# Engineering a minibinder against 5-hydroxyisourate hydrolase

The target was 5-hydroxyisourate hydrolase from Pseudomonadota.

Target sequence: MSGSGRLTTHVLDTTHGRPGAGIAVTLYRIDGERRERLTQTRTNADGRCDAPLLAGADLTPGVYELVFEAGDYFRASGLEIVEPAFLDVVPIRFGVANADQHYHVPLLVSPYSYSTYRGS

Starting binder sequence: QRFTEEERRAHDDFVASATREMASYSSADDLEEALRRPLDSMGVSPKLYERILRLIPLLVKSHKEDLLQ

Co-folded model of the target and the binder:
């Protein structure tokens, strides 16, 4: 059982209708008030990460948080952003109840709205 | 790239609705139809219609790739 699950994401830039390539993503483990950084990466050209954010024994039941640097992404795209950006740093906090499952946590993002869901 | 606030809201509402469809684990073909159907009835400007229409292949491709993995 242990070691069969993984955690992945996919960023879709719904403003431009393209993958959110090169967006900074940080993963934290949450334990009460404690927030431990586990990994930090950037999405690839497809808006995905080259490797799962966690896999195998590294994925354990608990509370996690993905943090996306959406404001930096949209500024780099050349969009004019009124400061402070309405969506600058986008956190998604979620629970992992069964660590042998795939947790796919995508981000569909524009400057004024975002969505997530548990994907496959 | 400049839309009125109402057009921006309509765009964002479409994305929120699409997110619910993607979460249902529908087939890629069923997803495409589910996304197209509301767009045809939205009554939005031609420029916004075309922008939303370009989103559908992105969302369907993402969903298809997720299902294959």
């Amino acid at each position: 059982m242990s070691g069969s699950g993984r955690l992945t994401t996919h960023v879709l830039d719904t403003t431009h209708g393209r993958p959110g390539a090169g967006i900074a993503v940080t993963l934290y483990r949450i334990d009460g008030e404690r927030r431990e950084r586990l990994t930090q990466t950037r999405t690839n050209a497809d808006g995905r990460c080259d490797a799962p954010l966690l896999a195998g024994a590294d994925l354990t039941p608990g509370v996690y948080e993905l943090v996306f640097e959406a404001g930096d992404y949209f500024r780099a795209s050349g969009l004019e952003i009124v400061e402070p950006a309405f969506l600058d740093v986008v956190p998604i906090r979620f629970g992992v109840a069964n660590a042998d499952q795939h947790y796919h946590v995508p981000l569909l993002v524009s400057p004024y709205s975002y969505s997530t869901y548990r994907g496959s | 790239q400049r839309f009125t606030e109402e057009e921006r809201r309509a765009h964002d509402d479409f994305v929120a609705s699409a997110t619910r469809e993607m979460a249902s684990y529908s087939s890629a073909d069923d997803l495409e139809e589910a996304l197209r159907r509301p767009l045809d009835s939205m009554g939005v400007s031609p420029k916004l219609y075309e922008r939303i229409l370009r989103l559908i292949p992105l969302l369907v491709k993402s969903h298809k790739e997720d299902l294959l993995q």

All structures and effects came from comparing computed models of the complex, not from measurement.

## Helix 2 and the adjoining face of helix 3

With the starting design as the baseline, S41R lowered predicted affinity for the target. Neither serine nor arginine at this position in binder helix 2 made lasting contact with the target. Elsewhere, binder Thr19 lost its hydrogen bond to target Ser115, although the local contacts did not explain why. The starting design remained the current lead.

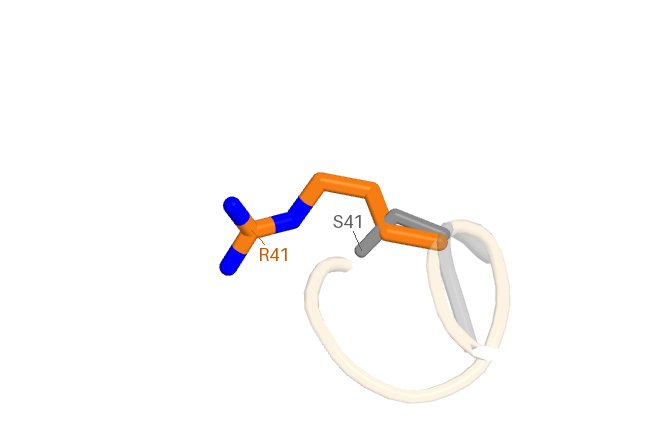
S41R, with the old side chain in gray and the new in orange; target residues, otherwise blue, are too distant to appear. Dashes in these pictures mark polar contacts in a single prediction; the discussion ignores those that don't recur across predictions.

Next came R51L/L55T, which severely hurt predicted binding. In helix 3 of the current lead, Arg51 hydrogen-bonded to the backbone of target Thr15, and Leu55 rested against target Thr14. The variant could not be placed reliably on the target. Removing a hydrogen-bond donor while shrinking a hydrophobic neighbor may have loosened the hold on this target loop, but the two effects could not be separated.

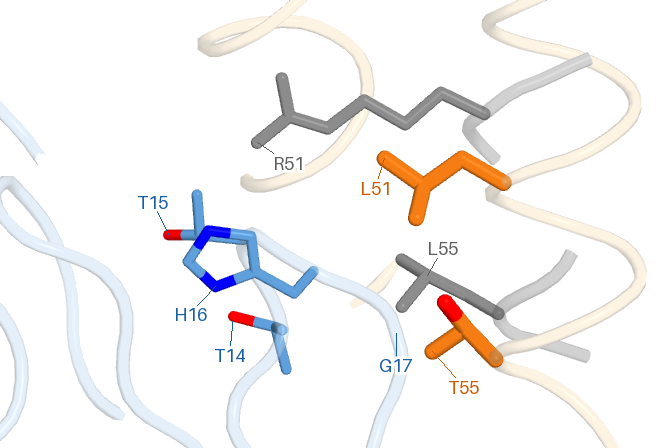
R51L/L55T beside target Thr14, Thr15, His16 and Gly17.

Under Y25H/S62D, the binder's computed affinity moved sharply downward. Binder Tyr25 lay in a loop with no stable target contact. Ser62, in helix 3, had hydrogen-bonded to target His10, touched target Leu12 and formed a backbone hydrogen bond with target Arg48. A carboxylate might be costly to bury there, but the variant gave no dependable binding geometry against which to check that idea.

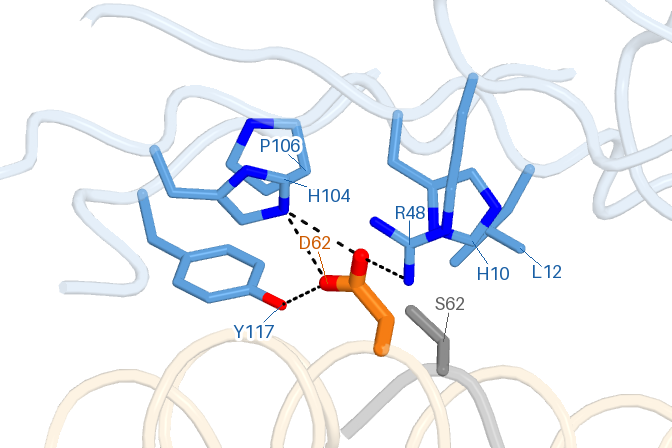
S62D among target His10, Leu12, Arg48 and His104.

## The contact faces of helices 1 and 3

Within the binding region, D12L/L59M strongly disfavored modelled binding. In binder helix 1, leucine gave up the hydrogen bond from Asp12 to target Ser110 and lay against target Tyr112 and Ser113. In helix 3, Met59 contacted target Leu12 instead of Leu108. Binder His11 gained a hydrogen bond to target Tyr112, while binder Thr19 lost its bond to target Ser115 and binder Ser62 left target Leu12. This variant alone could not apportion the damage.

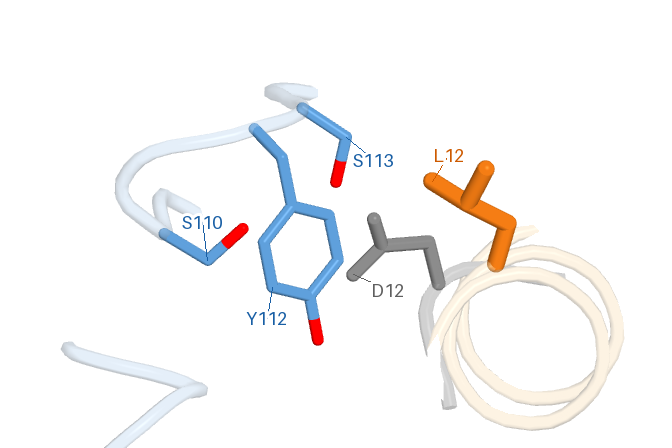
D12L near target Ser110, Tyr112 and Ser113.

The D66Q variant underperformed the current lead in predicted binding. Asp66, late in binder helix 3, had formed a salt bridge with target Arg48 and a hydrogen bond with target His104. Glutamine lost both, though it still touched His104 and bonded to the backbone of target Gly119 and Ser120. Binder His63 gained a hydrogen bond to target Tyr117, and binder Thr19 lost its bond to target Ser115. The new neutral contacts apparently could not replace the charge pair.

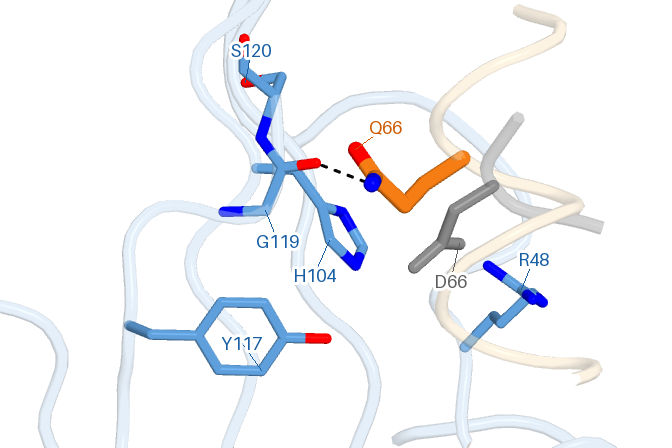
D66Q with target Arg48, His104, Gly119 and Ser120.

When L67Y was made, predicted recognition of the target deteriorated greatly. Leu67 in binder helix 3 only grazed target Ser120, whereas tyrosine settled against it. The contacts did not explain the loss, but they showed that additional contact need not be beneficial.

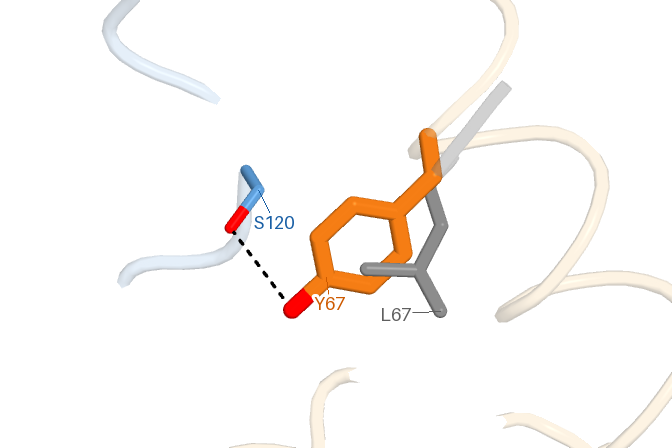
L67Y next to target Ser120.

## The N-terminus and helix 1

Relative to the current lead, Q1D kept predicted affinity at about baseline. The binder's first residue had no persistent partner on the target as either glutamine or aspartate, which probably made the added charge unimportant. The mutation was not retained.

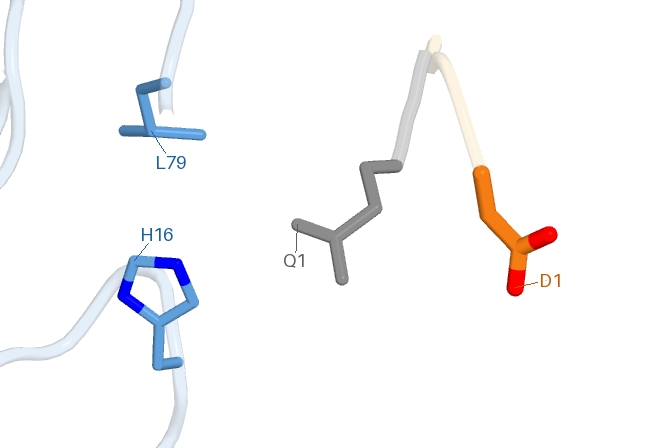
Q1D with target His16 and Leu79.

The next mutation, M22F, hurt computed binding badly. Both side chains at this helix 1 position lay against target Tyr117. With phenylalanine, however, binder Ala23 lost contact with that tyrosine, and binder Thr19 lost both its packing and its hydrogen bond with target Ser115. A rigid ring may have pushed away a surface to which flexible methionine could adapt.

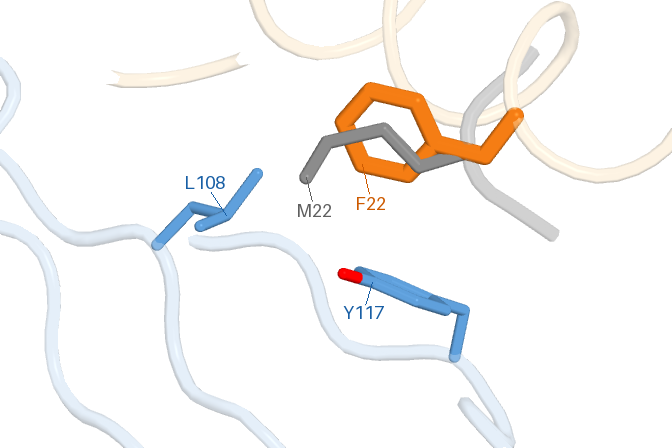
M22F beside target Leu108 and Tyr117.

## The center of the interface

Under V15I/S62D, predicted affinity fell steeply. In binder helix 1, Ile15 kept valine's contact with target Thr14 but lost target Leu108. Binder Asp62 hydrogen-bonded to target His10 and His104 and formed a salt bridge with target Arg48. Among other rearrangements, binder Thr19 separated from target Ser115. The added polar contacts may not have repaid the lost packing and the cost of desolvating aspartate, although neither mutation was tested alone.

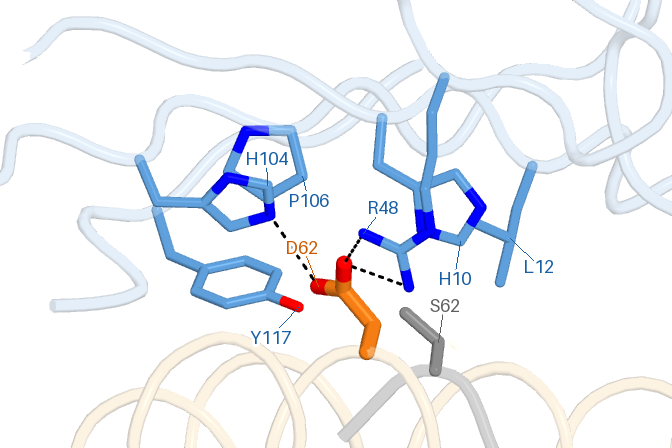
S62D with target His10, Arg48 and His104.

At the binding surface, A23M/L58A heavily disfavored predicted binding. Met23 in binder helix 1 contacted target Tyr117, as alanine had. In helix 3, Leu58 had covered target Leu12, Gly17, Arg18 and Pro19, whereas alanine reached only Gly17. Target Leu12 also gained contact with binder Leu59 and lost it with binder Ser62. Uncovering this patch was a plausible cause, though the larger residue at position 23 may have contributed.

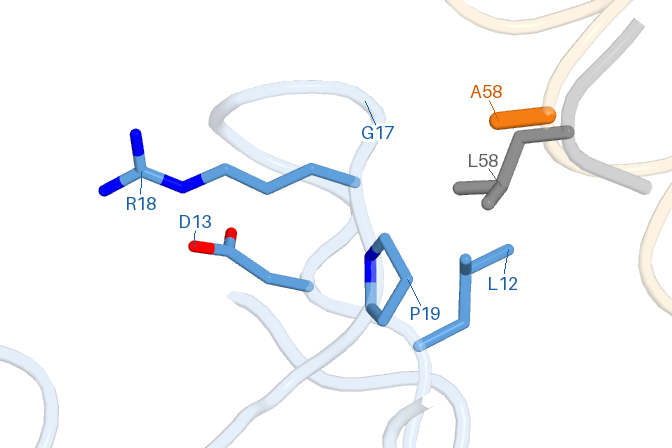
L58A facing target Leu12, Gly17, Arg18 and Pro19.

The D12Q/S62Y variant's modelled binding fell far short of the current lead's. Binder Gln12 hydrogen-bonded to the backbone of target Tyr112 rather than to Ser110. Binder Tyr62 lay across target His10, Leu12 and Pro19 and bonded to the backbone of target Asp46, replacing serine's bonds to His10 and Arg48. Position 62 seemed to suit a small, neutral residue, with the caveat that each replacement had come with a second mutation.

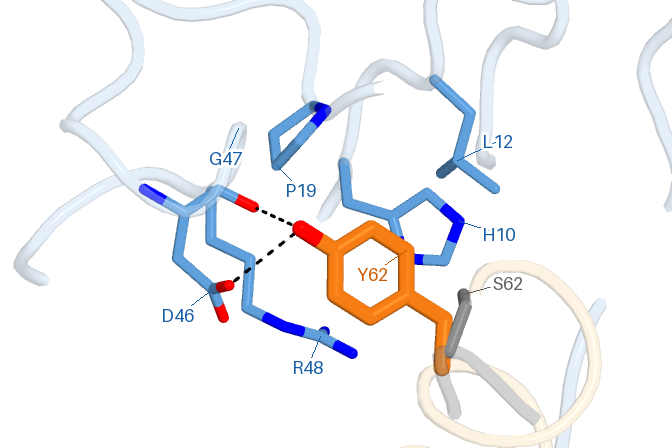
S62Y among target His10, Leu12, Pro19 and Asp46.

When L59M was made alone, predicted recognition deteriorated markedly. Binder Met59 touched target Leu12 as well as Leu108, but neighboring binder Leu58 lost target Leu12 and Pro19. The bond from binder Thr19 to target Ser115 also disappeared. The longer side chain may have intruded on its neighbor's packing, and it could have been enough to account for the earlier D12L/L59M result.

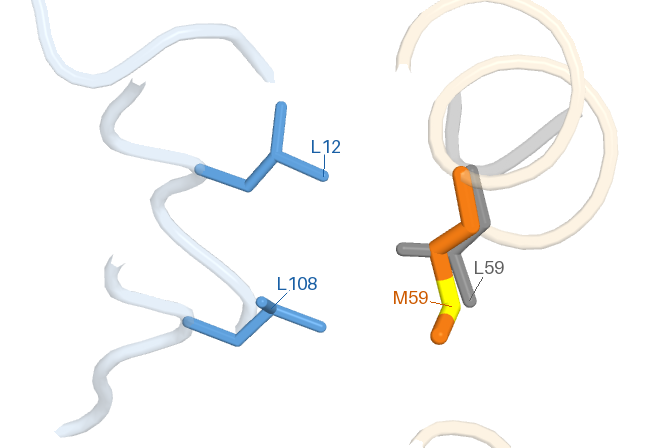
L59M with target Leu12 and Leu108.

Against the same baseline, T19Y/Q69L greatly lowered predicted affinity. Thr19 in binder helix 1 had fitted against target Ser115 and Tyr117, hydrogen-bonding to the serine, while the binder's terminal Gln69 only brushed target Arg6. No trustworthy arrangement of the complex emerged. Tyrosine may have been too large for the space that threonine occupied.

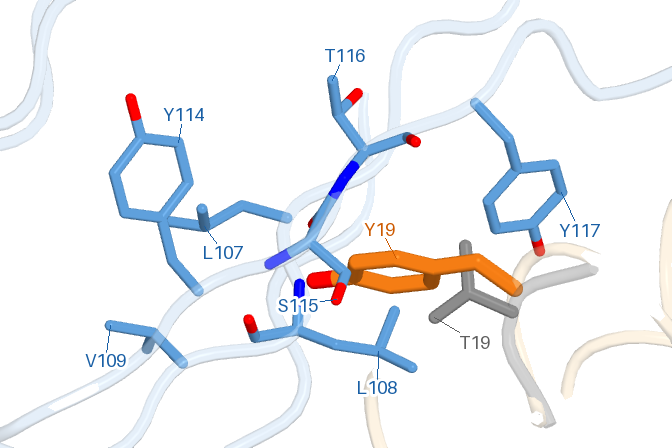
T19Y, with the variant superimposed on the earlier design's pose, near target Leu108, Ser115 and Tyr117.

Another pair, T19K/L58F, severely hurt predicted binding. It put a long, charged side chain at the binder position facing target Ser115 and Tyr117, and an aromatic ring at the one facing target Leu12 and Pro19. The binder's placement was again uncertain, so contacts could not reveal which mutation was responsible.

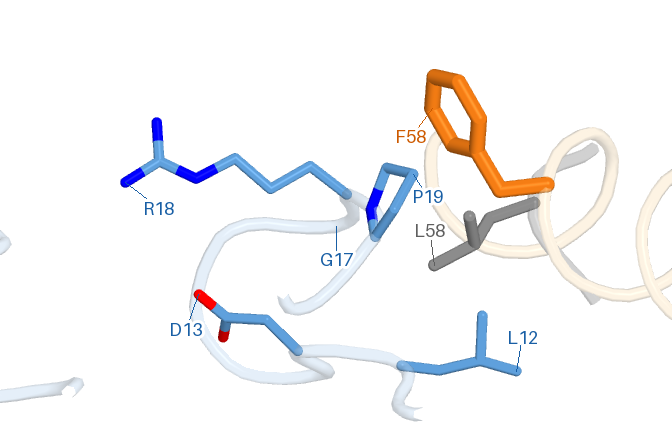
L58F, with the variant superimposed on the earlier design's pose, near target Leu12, Gly17, Arg18 and Pro19.

## The edges of the interface

Under D12T/Q69W, computed affinity hardly moved. Binder Thr12 stayed against target Ser113 without aspartate's bond to target Ser110, and binder His11 gained a hydrogen bond to target Tyr112. At the binder's C-terminus, Trp69 reached target Thr8 and His102. Either these changes mattered little or they offset each other, and neither mutation was kept.

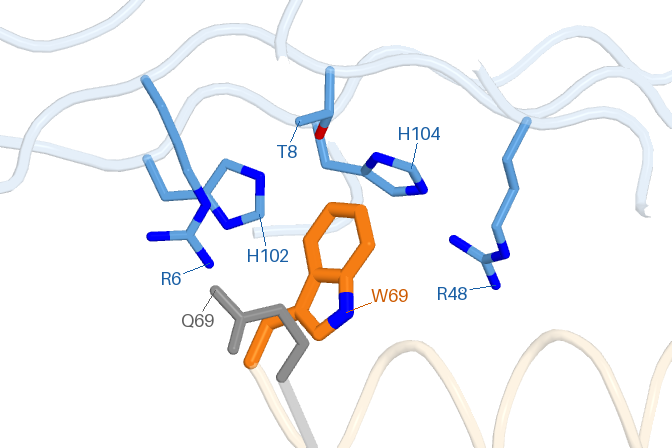
Q69W near target Arg6, Thr8 and His102.

At opposite ends of the binding region, R8M/D66Q strongly disfavored predicted binding. Arg8 in binder helix 1 had leaned on target Tyr112, a contact that methionine did not maintain. Binder Gln66 again exchanged the salt bridge to target Arg48 for contacts with target Gly119 and Ser120. Binder His63 and Gln69 gained hydrogen bonds to target Tyr117 and Arg6, respectively, while binder Thr19 lost its own to target Ser115. The decline exceeded that of D66Q alone, suggesting that Arg8 contributed to binding.

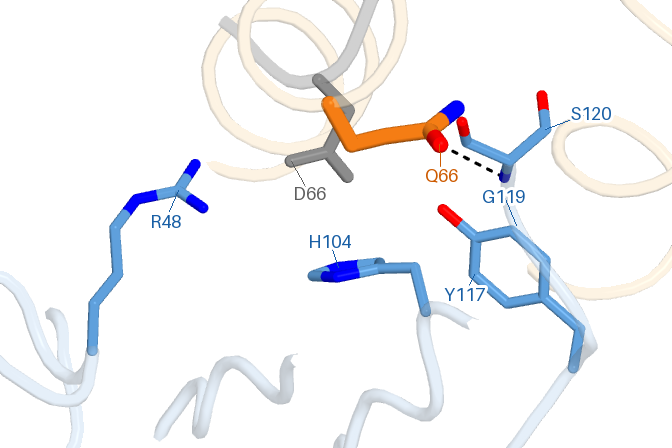
D66Q beside target Arg48, His104, Gly119 and Ser120.

## Helix 3 and its neighbors

The L58F variant outperformed the current lead in predicted binding. Like leucine, binder Phe58 covered target Leu12, Gly17, Arg18 and Pro19, although binder Ser62 lost its hydrogen bond to target His10. A broad, flat ring probably covered this surface more fully, since glycine leaves backbone accessible and proline pairs well with aromatic groups. The result also implicated T19K in the decline of T19K/L58F. The L58F variant became the current lead.

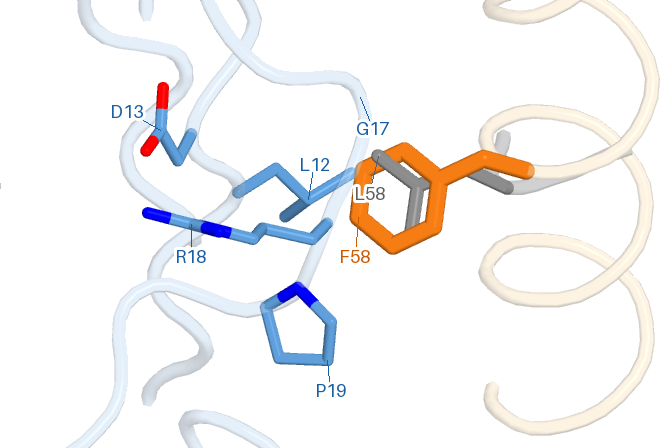
L58F against target Leu12, Gly17, Arg18 and Pro19.

When K64A was added to this lead, predicted recognition continued essentially unaltered. Neither lysine nor alanine at this helix 3 position engaged the target consistently. Binder Asp66 gained packing and a hydrogen bond with target His10, without evident benefit, and K64A was not carried forward.

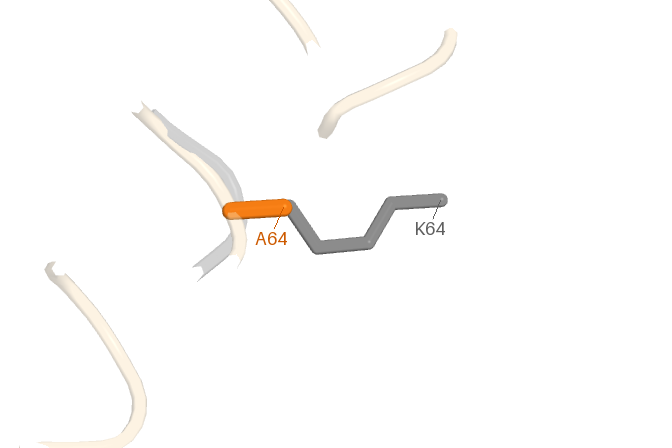
K64A, with no target residue near enough to be shown.

With the L58F design as the baseline, D12A/R51H raised predicted affinity. Binder Ala12 lost the bond to target Ser110 and only skimmed target Ser113. Binder His51 hydrogen-bonded to the backbone of target Thr14 and rested on Thr15, whose backbone arginine had bound. Binder His11 gained packing and a hydrogen bond with target Tyr112, and binder Ser62 recovered its bond to target His10. Compact histidine may have fitted the loop better, or alanine may have avoided the cost of burying a charge; neither was tested alone. Both mutations were retained.

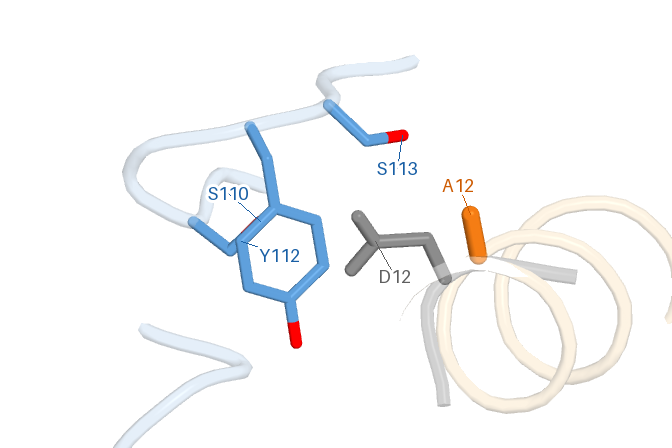
D12A near target Ser110, Tyr112 and Ser113.

## The complete interface

The best design was D12A/R51H/L58F. It had a confidently modelled interface and was predicted to bind far better than the starting design.

Final binder sequence: QRFTEEERRAHADFVASATREMASYSSADDLEEALRRPLDSMGVSPKLYEHILRLIPFLVKSHKEDLLQ

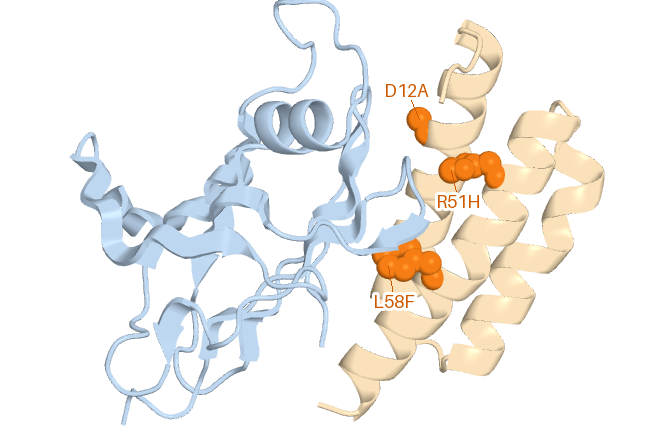
The final complex, with the target in pale blue, the binder in pale orange and the mutated side chains as orange spheres.

The predictions favored a binder that engaged this target through two helices. On helix 3, they preferred aromatic Phe58 over the patch formed by target Leu12, Gly17, Arg18 and Pro19, with hydrophobic Leu55 and hydrogen-bonding His51 at the target's Thr14–Thr15 loop. Small, neutral Ser62 faced target His10, and acidic Glu65 and Asp66 paired with target Arg48. Leucine was preferred to methionine at binder position 59, although it had no persistent contact in the final model.

On helix 1, the favored design placed Arg8 and His11 against target Tyr112, and compact Val15 against target Thr14 and Leu108. Small, polar Thr19 bonded to target Ser115, while flexible Met22 and small Ala23 met target Tyr117. Binder position 12 did not need its acid, and the mutations at positions 1 and 64 made little difference.

The predictions argued against neutralizing binder Asp66, introducing the aromatic residues tried at positions 22 and 67, or placing arginine at 41. Less directly, the paired mutations discouraged bulk or charge at 19 and 62 and smaller side chains at 55 and 58. New contacts were generally a poor exchange when they disturbed the packing of neighboring residues.